The surface this antibody fragment covers on TrbM, an Acinetobacter protein, is mostly helical, with an adjoining loop. Its exposed hydrophobic side chains are interspersed with glycines and polar groups. Every structure and binding effect here, however plausible, is computed rather than measured.

The target sequence: MNKIFLTCLVVVCSSISNAKVETVKLEDCKDNADLLGYVTSIQGICGLHVDQQSKLMQYINQTNRKCIATYGEKSMANATKMGIFSVKAEMDDVGRNSTCARALQDYSEFFDFKR

The starting binder: VH: DVQLQESGPSLVKPSQTLSLTCSVTGDSVSRRYWSWIRKFPGNRLEYMGYVKTSDVTYYNPSLKSRISITRDTSKNQYYLDLNSVTTEDTATYYCANSMLDYWGQGTLVTVSA VL: DIVLTQSPATLSVTPGNSVSLSCRASQSILLFVHWYQQKSHESPRLLIKFNSLLESGIPSRFSGSGSGTDFTLSINSVETEDFGMYFCQQGNPEPFTFGGGTKLEIK

Co-folded model of the target and the binder:
Amino acid sequence: MNKIFLTCLVVVCSSISNAKVETVKLEDCKDNADLLGYVTSIQGICGLHVDQQSKLMQYINQTNRKCIATYGEKSMANATKMGIFSVKAEMDDVGRNSTCARALQDYSEFFDFKR
Amino acid sequence: DVQLQESGPSLVKPSQTLSLTCSVTGDSVSRRYWSWIRKFPGNRLEYMGYVKTSDVTYYNPSLKSRISITRDTSKNQYYLDLNSVTTEDTATYYCANSMLDYWGQGTLVTVSA
Amino acid sequence: DIVLTQSPATLSVTPGNSVSLSCRASQSILLFVHWYQQKSHESPRLLIKFNSLLESGIPSRFSGSGSGTDFTLSINSVETEDFGMYFCQQGNPEPFTFGGGTKLEIK
Repeated sequence: MNKIFLTCLVVVCSSISNAKVETVKLEDCKDNADLLGYVTSIQGICGLHVDQQSKLMQYINQTNRKCIATYGEKSMANATKMGIFSVKAEMDDVGRNSTCARALQDYSEFFDFKR
Repeated sequence: DVQLQESGPSLVKPSQTLSLTCSVTGDSVSRRYWSWIRKFPGNRLEYMGYVKTSDVTYYNPSLKSRISITRDTSKNQYYLDLNSVTTEDTATYYCANSMLDYWGQGTLVTVSA
Repeated sequence: DIVLTQSPATLSVTPGNSVSLSCRASQSILLFVHWYQQKSHESPRLLIKFNSLLESGIPSRFSGSGSGTDFTLSINSVETEDFGMYFCQQGNPEPFTFGGGTKLEIK
């Protein structure tokens, strides 16, 4: 998972003012579920707190609920698994310290944001 | 390998403060987050809370203002303080790392008059 | 708070047979379930994280399956060293919660 997907999700929050396009495509749902799996895994493995009350996490969790209602639990769980496995694969390749440093560098908005 | 070990009193009187220490080797308490968990008689586990970098804490709402988790990076230790204990706080207390893959051996604390 | 309900509370098994332990969440937790074993007078031991990732050093006879609200820990060909308590734990959202446990005992 890369910064482009995170940037797109943040931009989609801004684009919600264009409320005419409310159908969440399956690929966007998969990207959202993948990201949720990634940040949740980083929180546990790296001890980097994810603020569930932040506007960003509220949007991601709300999108995930809508995606589950539209495309089903199994499809979203499979996408979440991709995010979880990406962290495990990076850990196995470059170790915990490097994985956690990259996560903080590339996804700091999830971990430094606190209410 | 990371090792954690709890220490503190095994008997505390009601209304007093339960204070425990977790000593950590193989990793630094200045990194990640560090947890306290307890197991009641009857095998119920409760996640109590954690402390992480910059001394930010999370506490289980069930414990509210009674709980405090702090750390001392120079000693590589972190601490649990649980105020105003009752007999319902009798449990085995564990310290653990953020992933809960390393646990201390546990210490039984009995709250009794 | 998310309630995790484990069943059965006690499961008696003859070594060599296979068992399945259930964990059900009060709402979807996707794959954010972890499984622990605890033997008498020991600390909990992490077996499986994120539903299906087996921890290093855990025998391959242990596996996890399910998603959403229904999760299963499977032990193929139970060995005498496997008897003890098994707990599921949900790891997102906070507060993290544990199931009530299943006791696996010799038949």

Binder residues carry HC or LC, for heavy or light chain, and all others belong to the target. Numbering is sequential along each chain.

Does HC Met99→Asp/LC Asn92→Leu compromise predicted binding relative to the starting design? Yes, severely, and no reliable pose emerges. In CDR-H3, HC Met99 lies against Gly44, Ile45 and Arg96, while in CDR-L3, LC Asn92 hydrogen-bonds to Thr40 and Gln52. The variant puts charge at a partly hydrophobic contact and hydrocarbon at a polar one, and either could be costly.

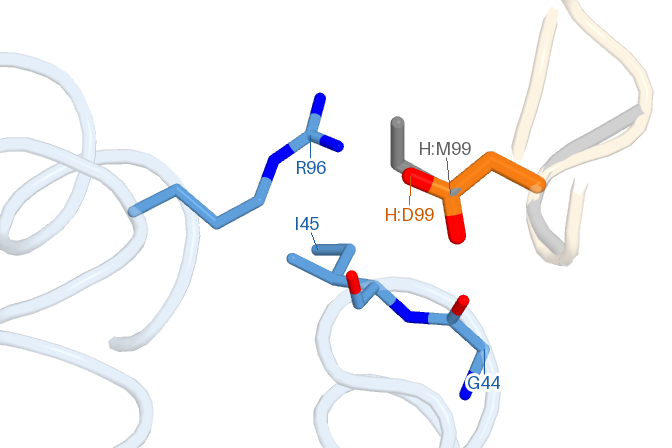
HC Met99→Asp overlaid on the earlier pose near Gly44, Ile45 and Arg96, with the old side chain gray, the new one orange and the target blue. The close-ups each come from a single predicted structure, whose polar contacts are dashed; a bond that most other predictions lack is treated as absent in the text.

Should we prioritize LC Asn92→Met when choosing which binders to make? No, predicted binding falls sharply, leaving no trustworthy pose. Methionine cannot reproduce the amide's hydrogen bonds to Thr40 and Gln52, which suggests that they help hold the complex together.

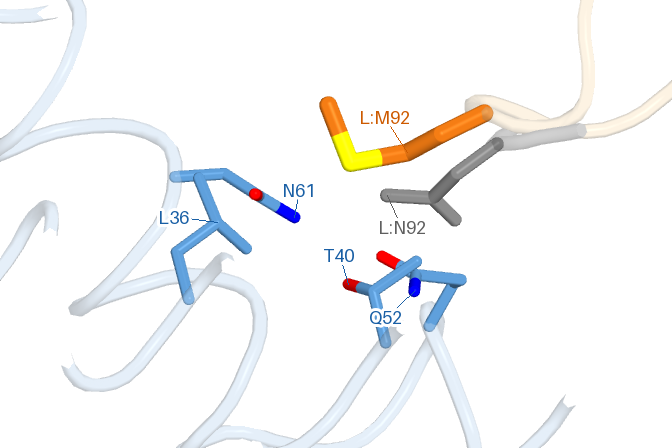
LC Asn92→Met beside Leu36, Thr40, Gln52 and Asn61.

If the binder carried LC Leu31→Tyr, would its binding get stronger? No, it is predicted to weaken greatly. LC Leu31, in CDR-L1, rests on Ala77, Lys81 and Ile84. Tyrosine's placement is uncertain, but its long, rigid ring may not fit so close to the helix.

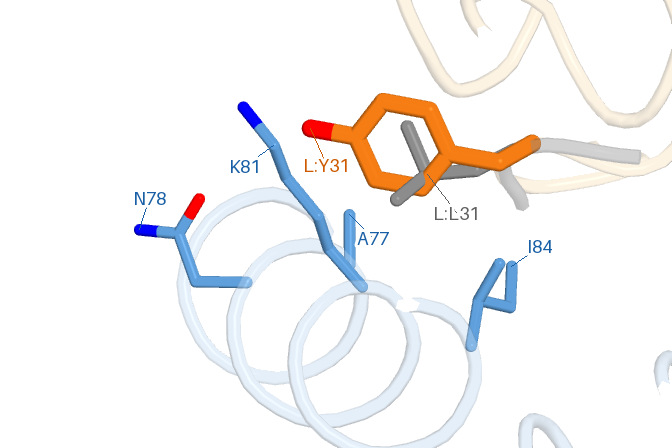
LC Leu31→Tyr with Ala77, Asn78, Lys81 and Ile84.

Suppose someone swaps in LC Phe32→Leu. Is that an upgrade? No, a large predicted downgrade, without a dependable pose. LC Phe32 bridges two helices, touching Leu36, Gly37 and Thr40 on one and Thr80 and Ile84 on the other. Leucine is also hydrophobic but probably lacks the shape to span them.

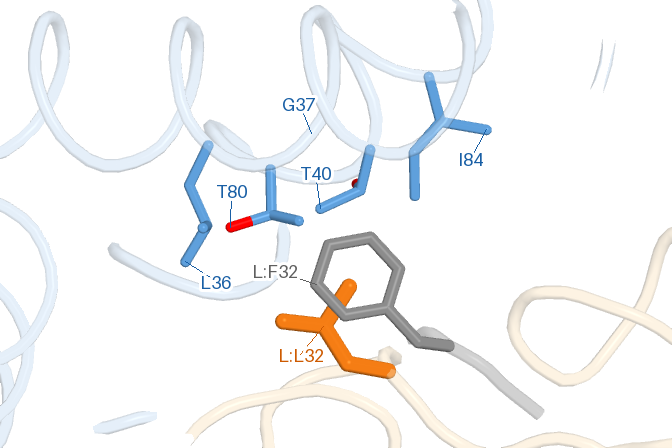
LC Phe32→Leu among Leu36, Gly37, Thr40, Thr80 and Ile84.

If we introduce LC Leu30→Ala, should we expect improvement? No, expect a steep decline and an unresolved pose. LC Leu30 only grazes Leu36, Asn64, Ile68, Glu73, Ala77 and Thr80, so its contacts hardly explain the loss. It may fill a hollow or support CDR-L1.

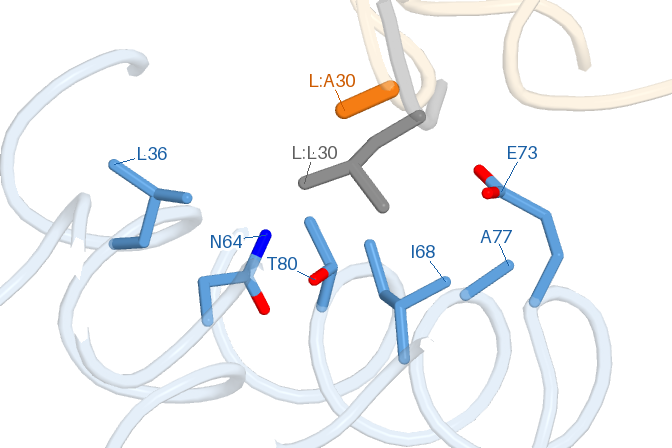
LC Leu30→Ala facing Leu36, Asn64, Ile68, Glu73, Ala77 and Thr80.

Does LC Leu30→Phe compromise binding? Yes, heavily, according to the prediction, which again settles on no pose. With both a smaller and a larger hydrophobic residue faring poorly, leucine's particular size and shape appear to matter.

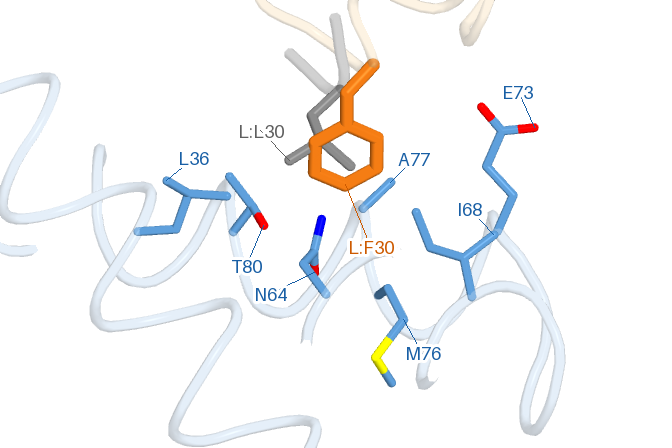
LC Leu30→Phe near Leu36, Ile68, Met76 and Thr80.

Is HC Tyr33→Asn worth prioritizing? Yes, predicted binding rises, and this variant becomes the running best. In CDR-H1, the tyrosine leans on Gln43 and Gly47, whereas asparagine hydrogen-bonds to the Gly47 backbone and to His49, which it also rests against. HC Ser98 gains a bond to the Gly47 backbone and HC Met99 reaches Cys46, though HC Tyr50 loses its bond to His49. Glycine leaves backbone exposed, and a short polar side chain seems well suited to meeting it.

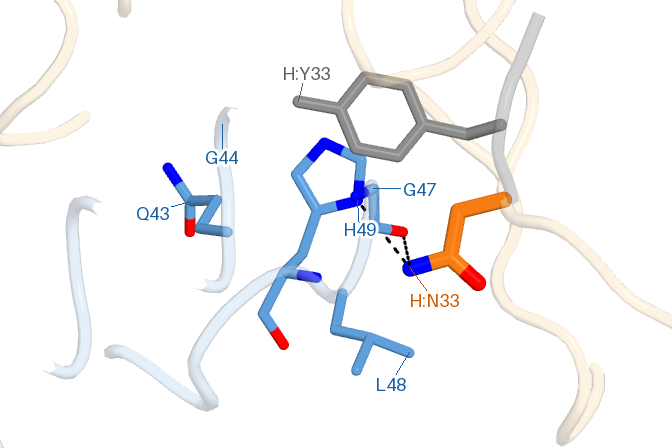
HC Tyr33→Asn with Gln43, Gly44, Gly47, Leu48 and His49.

Would LC Phe32→Tyr/LC Phe50→His strengthen binding? No, the model has it weakening greatly, with no credible pose. In the running best, LC Phe32 still spans its two helices, and LC Phe50, in CDR-L2, covers Thr40, Ser41, Gly44 and Ile84. Both mutations add polarity that may be costly to bury, but their effects cannot be separated.

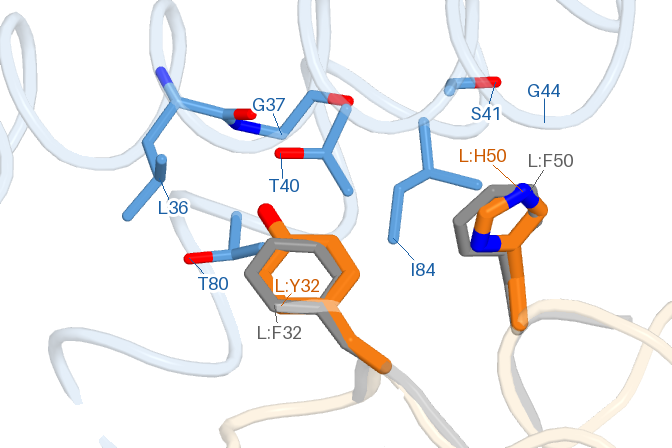
LC Phe32→Tyr/LC Phe50→His overlaid on the earlier pose near Gly37, Thr40, Ser41 and Ile84.

Suppose we swap in HC Thr53→Asp/LC Asn92→Asp. Is that an upgrade? No, it is a major computed downgrade, and the pose is uncertain. HC Thr53, in CDR-H2, touches Phe113 and hydrogen-bonds to the Lys114 backbone, while LC Asn92 now touches Thr40 and bonds to Gln52. Aspartate adds negative charge and ordinarily cannot donate a side-chain hydrogen bond, which could hurt at either site.

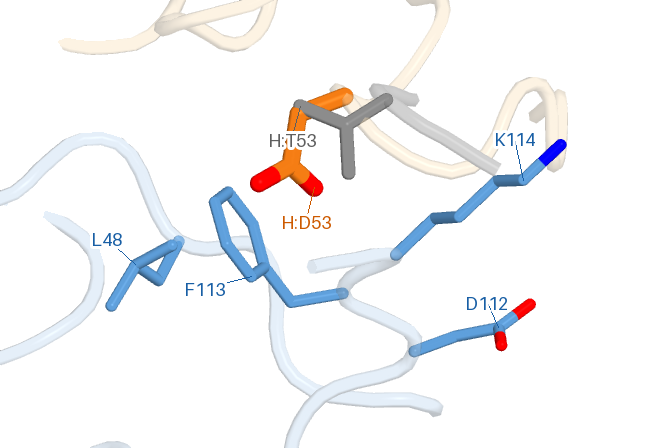
HC Thr53→Asp overlaid on the earlier pose beside Leu48, Asp112, Phe113 and Lys114.

Should we expect improvement from HC Tyr50→Ser/LC Ser28→Lys? No, expect a large decline, with no convincing pose. HC Tyr50 lies against His49, and LC Ser28 hydrogen-bonds to Glu73. Lysine might seem a natural partner for glutamate, but it may be too long here, or losing the tyrosine ring may outweigh any benefit.

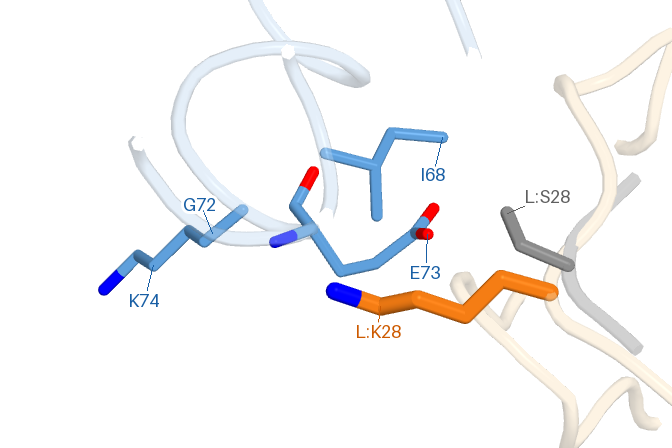
LC Ser28→Lys overlaid on the earlier pose beside Ile68, Gly72, Glu73 and Lys74.

Does HC Lys52→Tyr compromise binding relative to the running best? No, it is a predicted improvement and is carried forward with HC Asn33. The lysine touches Asp112, whereas tyrosine settles on Leu48 and His49. HC Tyr50 recovers its hydrogen bond to His49, and HC Val56 joins in against that residue. HC Asn33 trades its His49 contacts and earlier Gly47 bond for a backbone-to-backbone bond with Gly47. A broad ring probably covers this loop better than a flexible, charged chain.

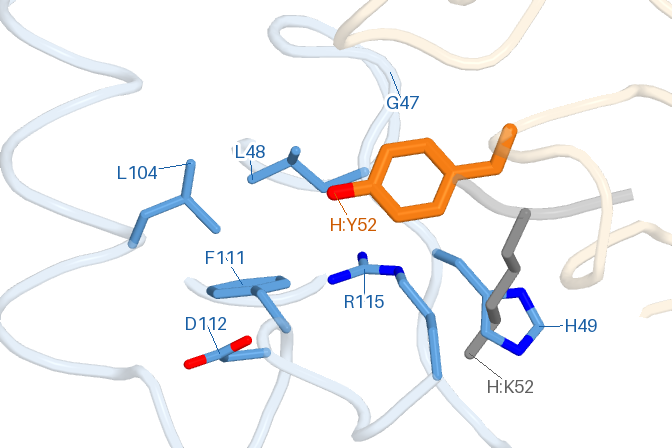
HC Lys52→Tyr with Gly47, Leu48, His49 and Asp112.

Should we prioritize LC Leu30→Arg/LC Ser52→Gly? No, predicted binding drops steeply and the pose is unresolved. LC Leu30 now sits against Met76 and Thr80, while LC Ser52 just brushes Phe85. Arginine fits the pattern of poorly tolerated replacements for this leucine, though glycine could also loosen CDR-L2.

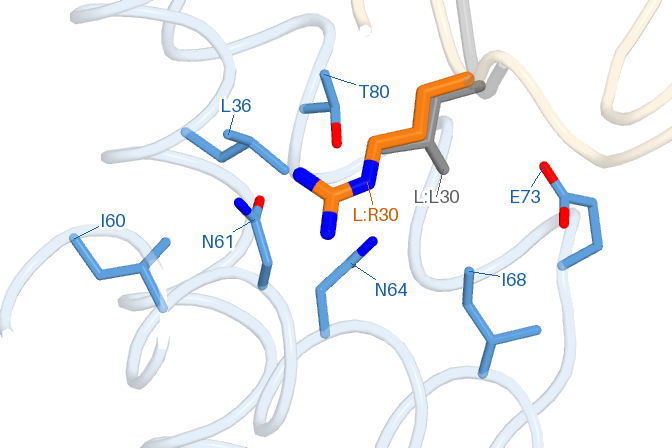
LC Leu30→Arg overlaid on the earlier pose near Leu36, Asn64, Ile68, Glu73 and Thr80.

If the binder carried HC Arg32→Val/LC Leu53→Trp, would its binding get stronger? Yes, it is predicted to, and both mutations join the running best. HC Arg32 hydrogen-bonds to Asn97 and the Cys46 backbone, whereas valine simply rests on Gly47. LC Leu53 touches Phe85 and Lys88, whereas tryptophan spreads over Ile45, Ile84, Val87 and Lys88. LC Lys49 also reaches Ile45, and HC Asn33 regains a bond to the Gly47 backbone as HC Ser98 loses one. Wider hydrophobic coverage is a plausible explanation, but neither mutation is tested alone.

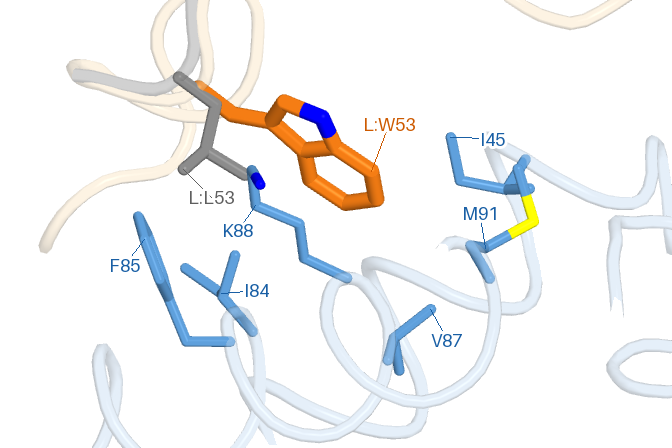
LC Leu53→Trp among Ile45, Ile84, Phe85, Val87, Lys88 and Met91.

Suppose someone swaps in LC Leu30→Asn/LC Phe32→Pro. Is that an upgrade? No, a severe predicted downgrade, lacking a reliable pose. LC Leu30 contacts Ile68, Met76 and Thr80 at this stage, and LC Phe32 covers Leu36, Gly37, Thr40 and Thr80. Asparagine brings polarity to a largely hydrophobic patch, while proline removes the aromatic ring and constrains the backbone. Either could be responsible.

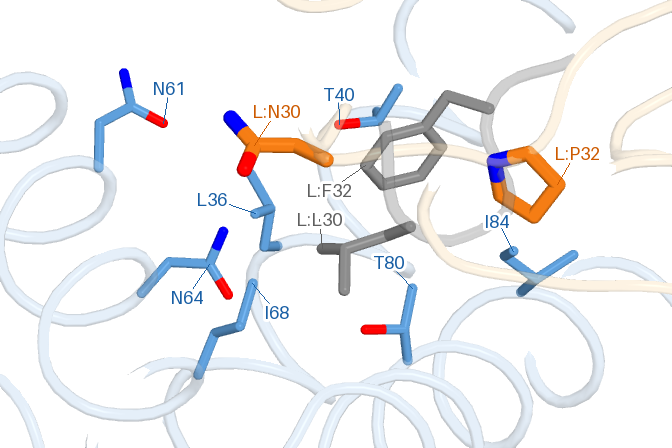
LC Leu30→Asn/LC Phe32→Pro overlaid on the earlier pose near Leu36, Thr40, Ile68 and Thr80.

If we introduce HC Ser98→Thr, should the binder improve? No, expect no meaningful change, so serine stays. HC Ser98 hydrogen-bonds to the Gly44 backbone and touches Gly47, while threonine only skims Gly44. LC Trp53 gains contact with Met91, which may offset the loss.

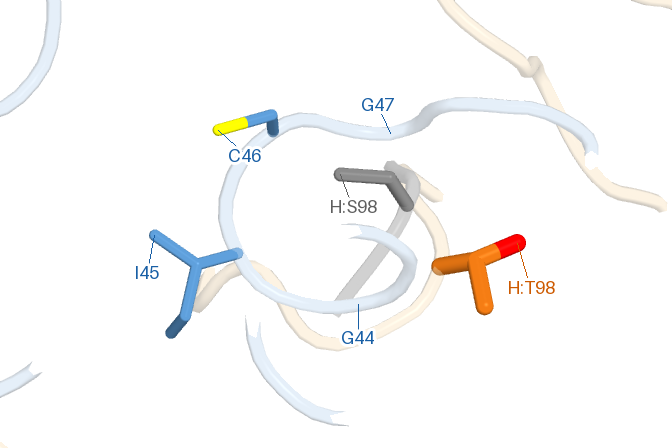
HC Ser98→Thr beside Gly44, Ile45, Cys46 and Gly47.

The best design overall carries HC Arg32→Val/HC Tyr33→Asn/HC Lys52→Tyr/LC Leu53→Trp. It is predicted to bind far better than the starting design, with a confidently modelled interface.

Its sequence: VH: DVQLQESGPSLVKPSQTLSLTCSVTGDSVSRVNWSWIRKFPGNRLEYMGYVYTSDVTYYNPSLKSRISITRDTSKNQYYLDLNSVTTEDTATYYCANSMLDYWGQGTLVTVSA VL: DIVLTQSPATLSVTPGNSVSLSCRASQSILLFVHWYQQKSHESPRLLIKFNSWLESGIPSRFSGSGSGTDFTLSINSVETEDFGMYFCQQGNPEPFTFGGGTKLEIK

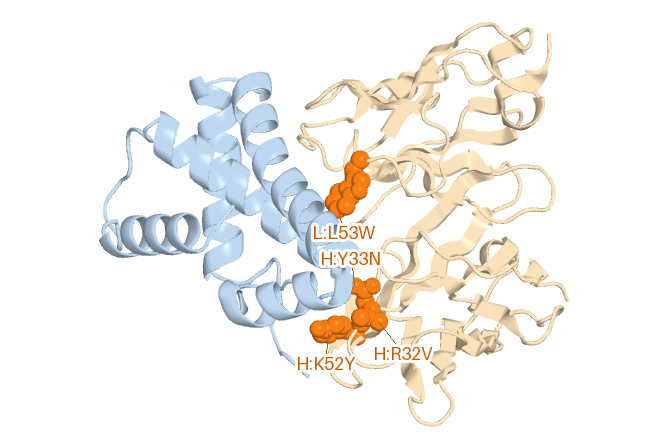
The final complex, with the target pale blue, the binder pale orange and side chains that differ from the start as orange spheres.

What, then, does this target want? Along its helices, the predictions favor closely fitted hydrophobic side chains: LC Leu30, LC Leu31 and LC Phe32, with LC Phe50 and HC Met99 supported less directly. They favor an amide at LC 92 near Thr40, a short polar residue at HC 33 for the Gly47 backbone, and aromatic cover for Leu48 and His49 from HC Tyr52, beside HC Tyr50. Tryptophan at LC 53, over Ile45, Ile84 and Val87, is favored in combination with valine at HC 32. The predictions argue against resizing the three CDR-L1 hydrophobic residues or replacing the LC 92 amide and, more tentatively, against adding charge or polarity where the binder meets hydrophobic surface.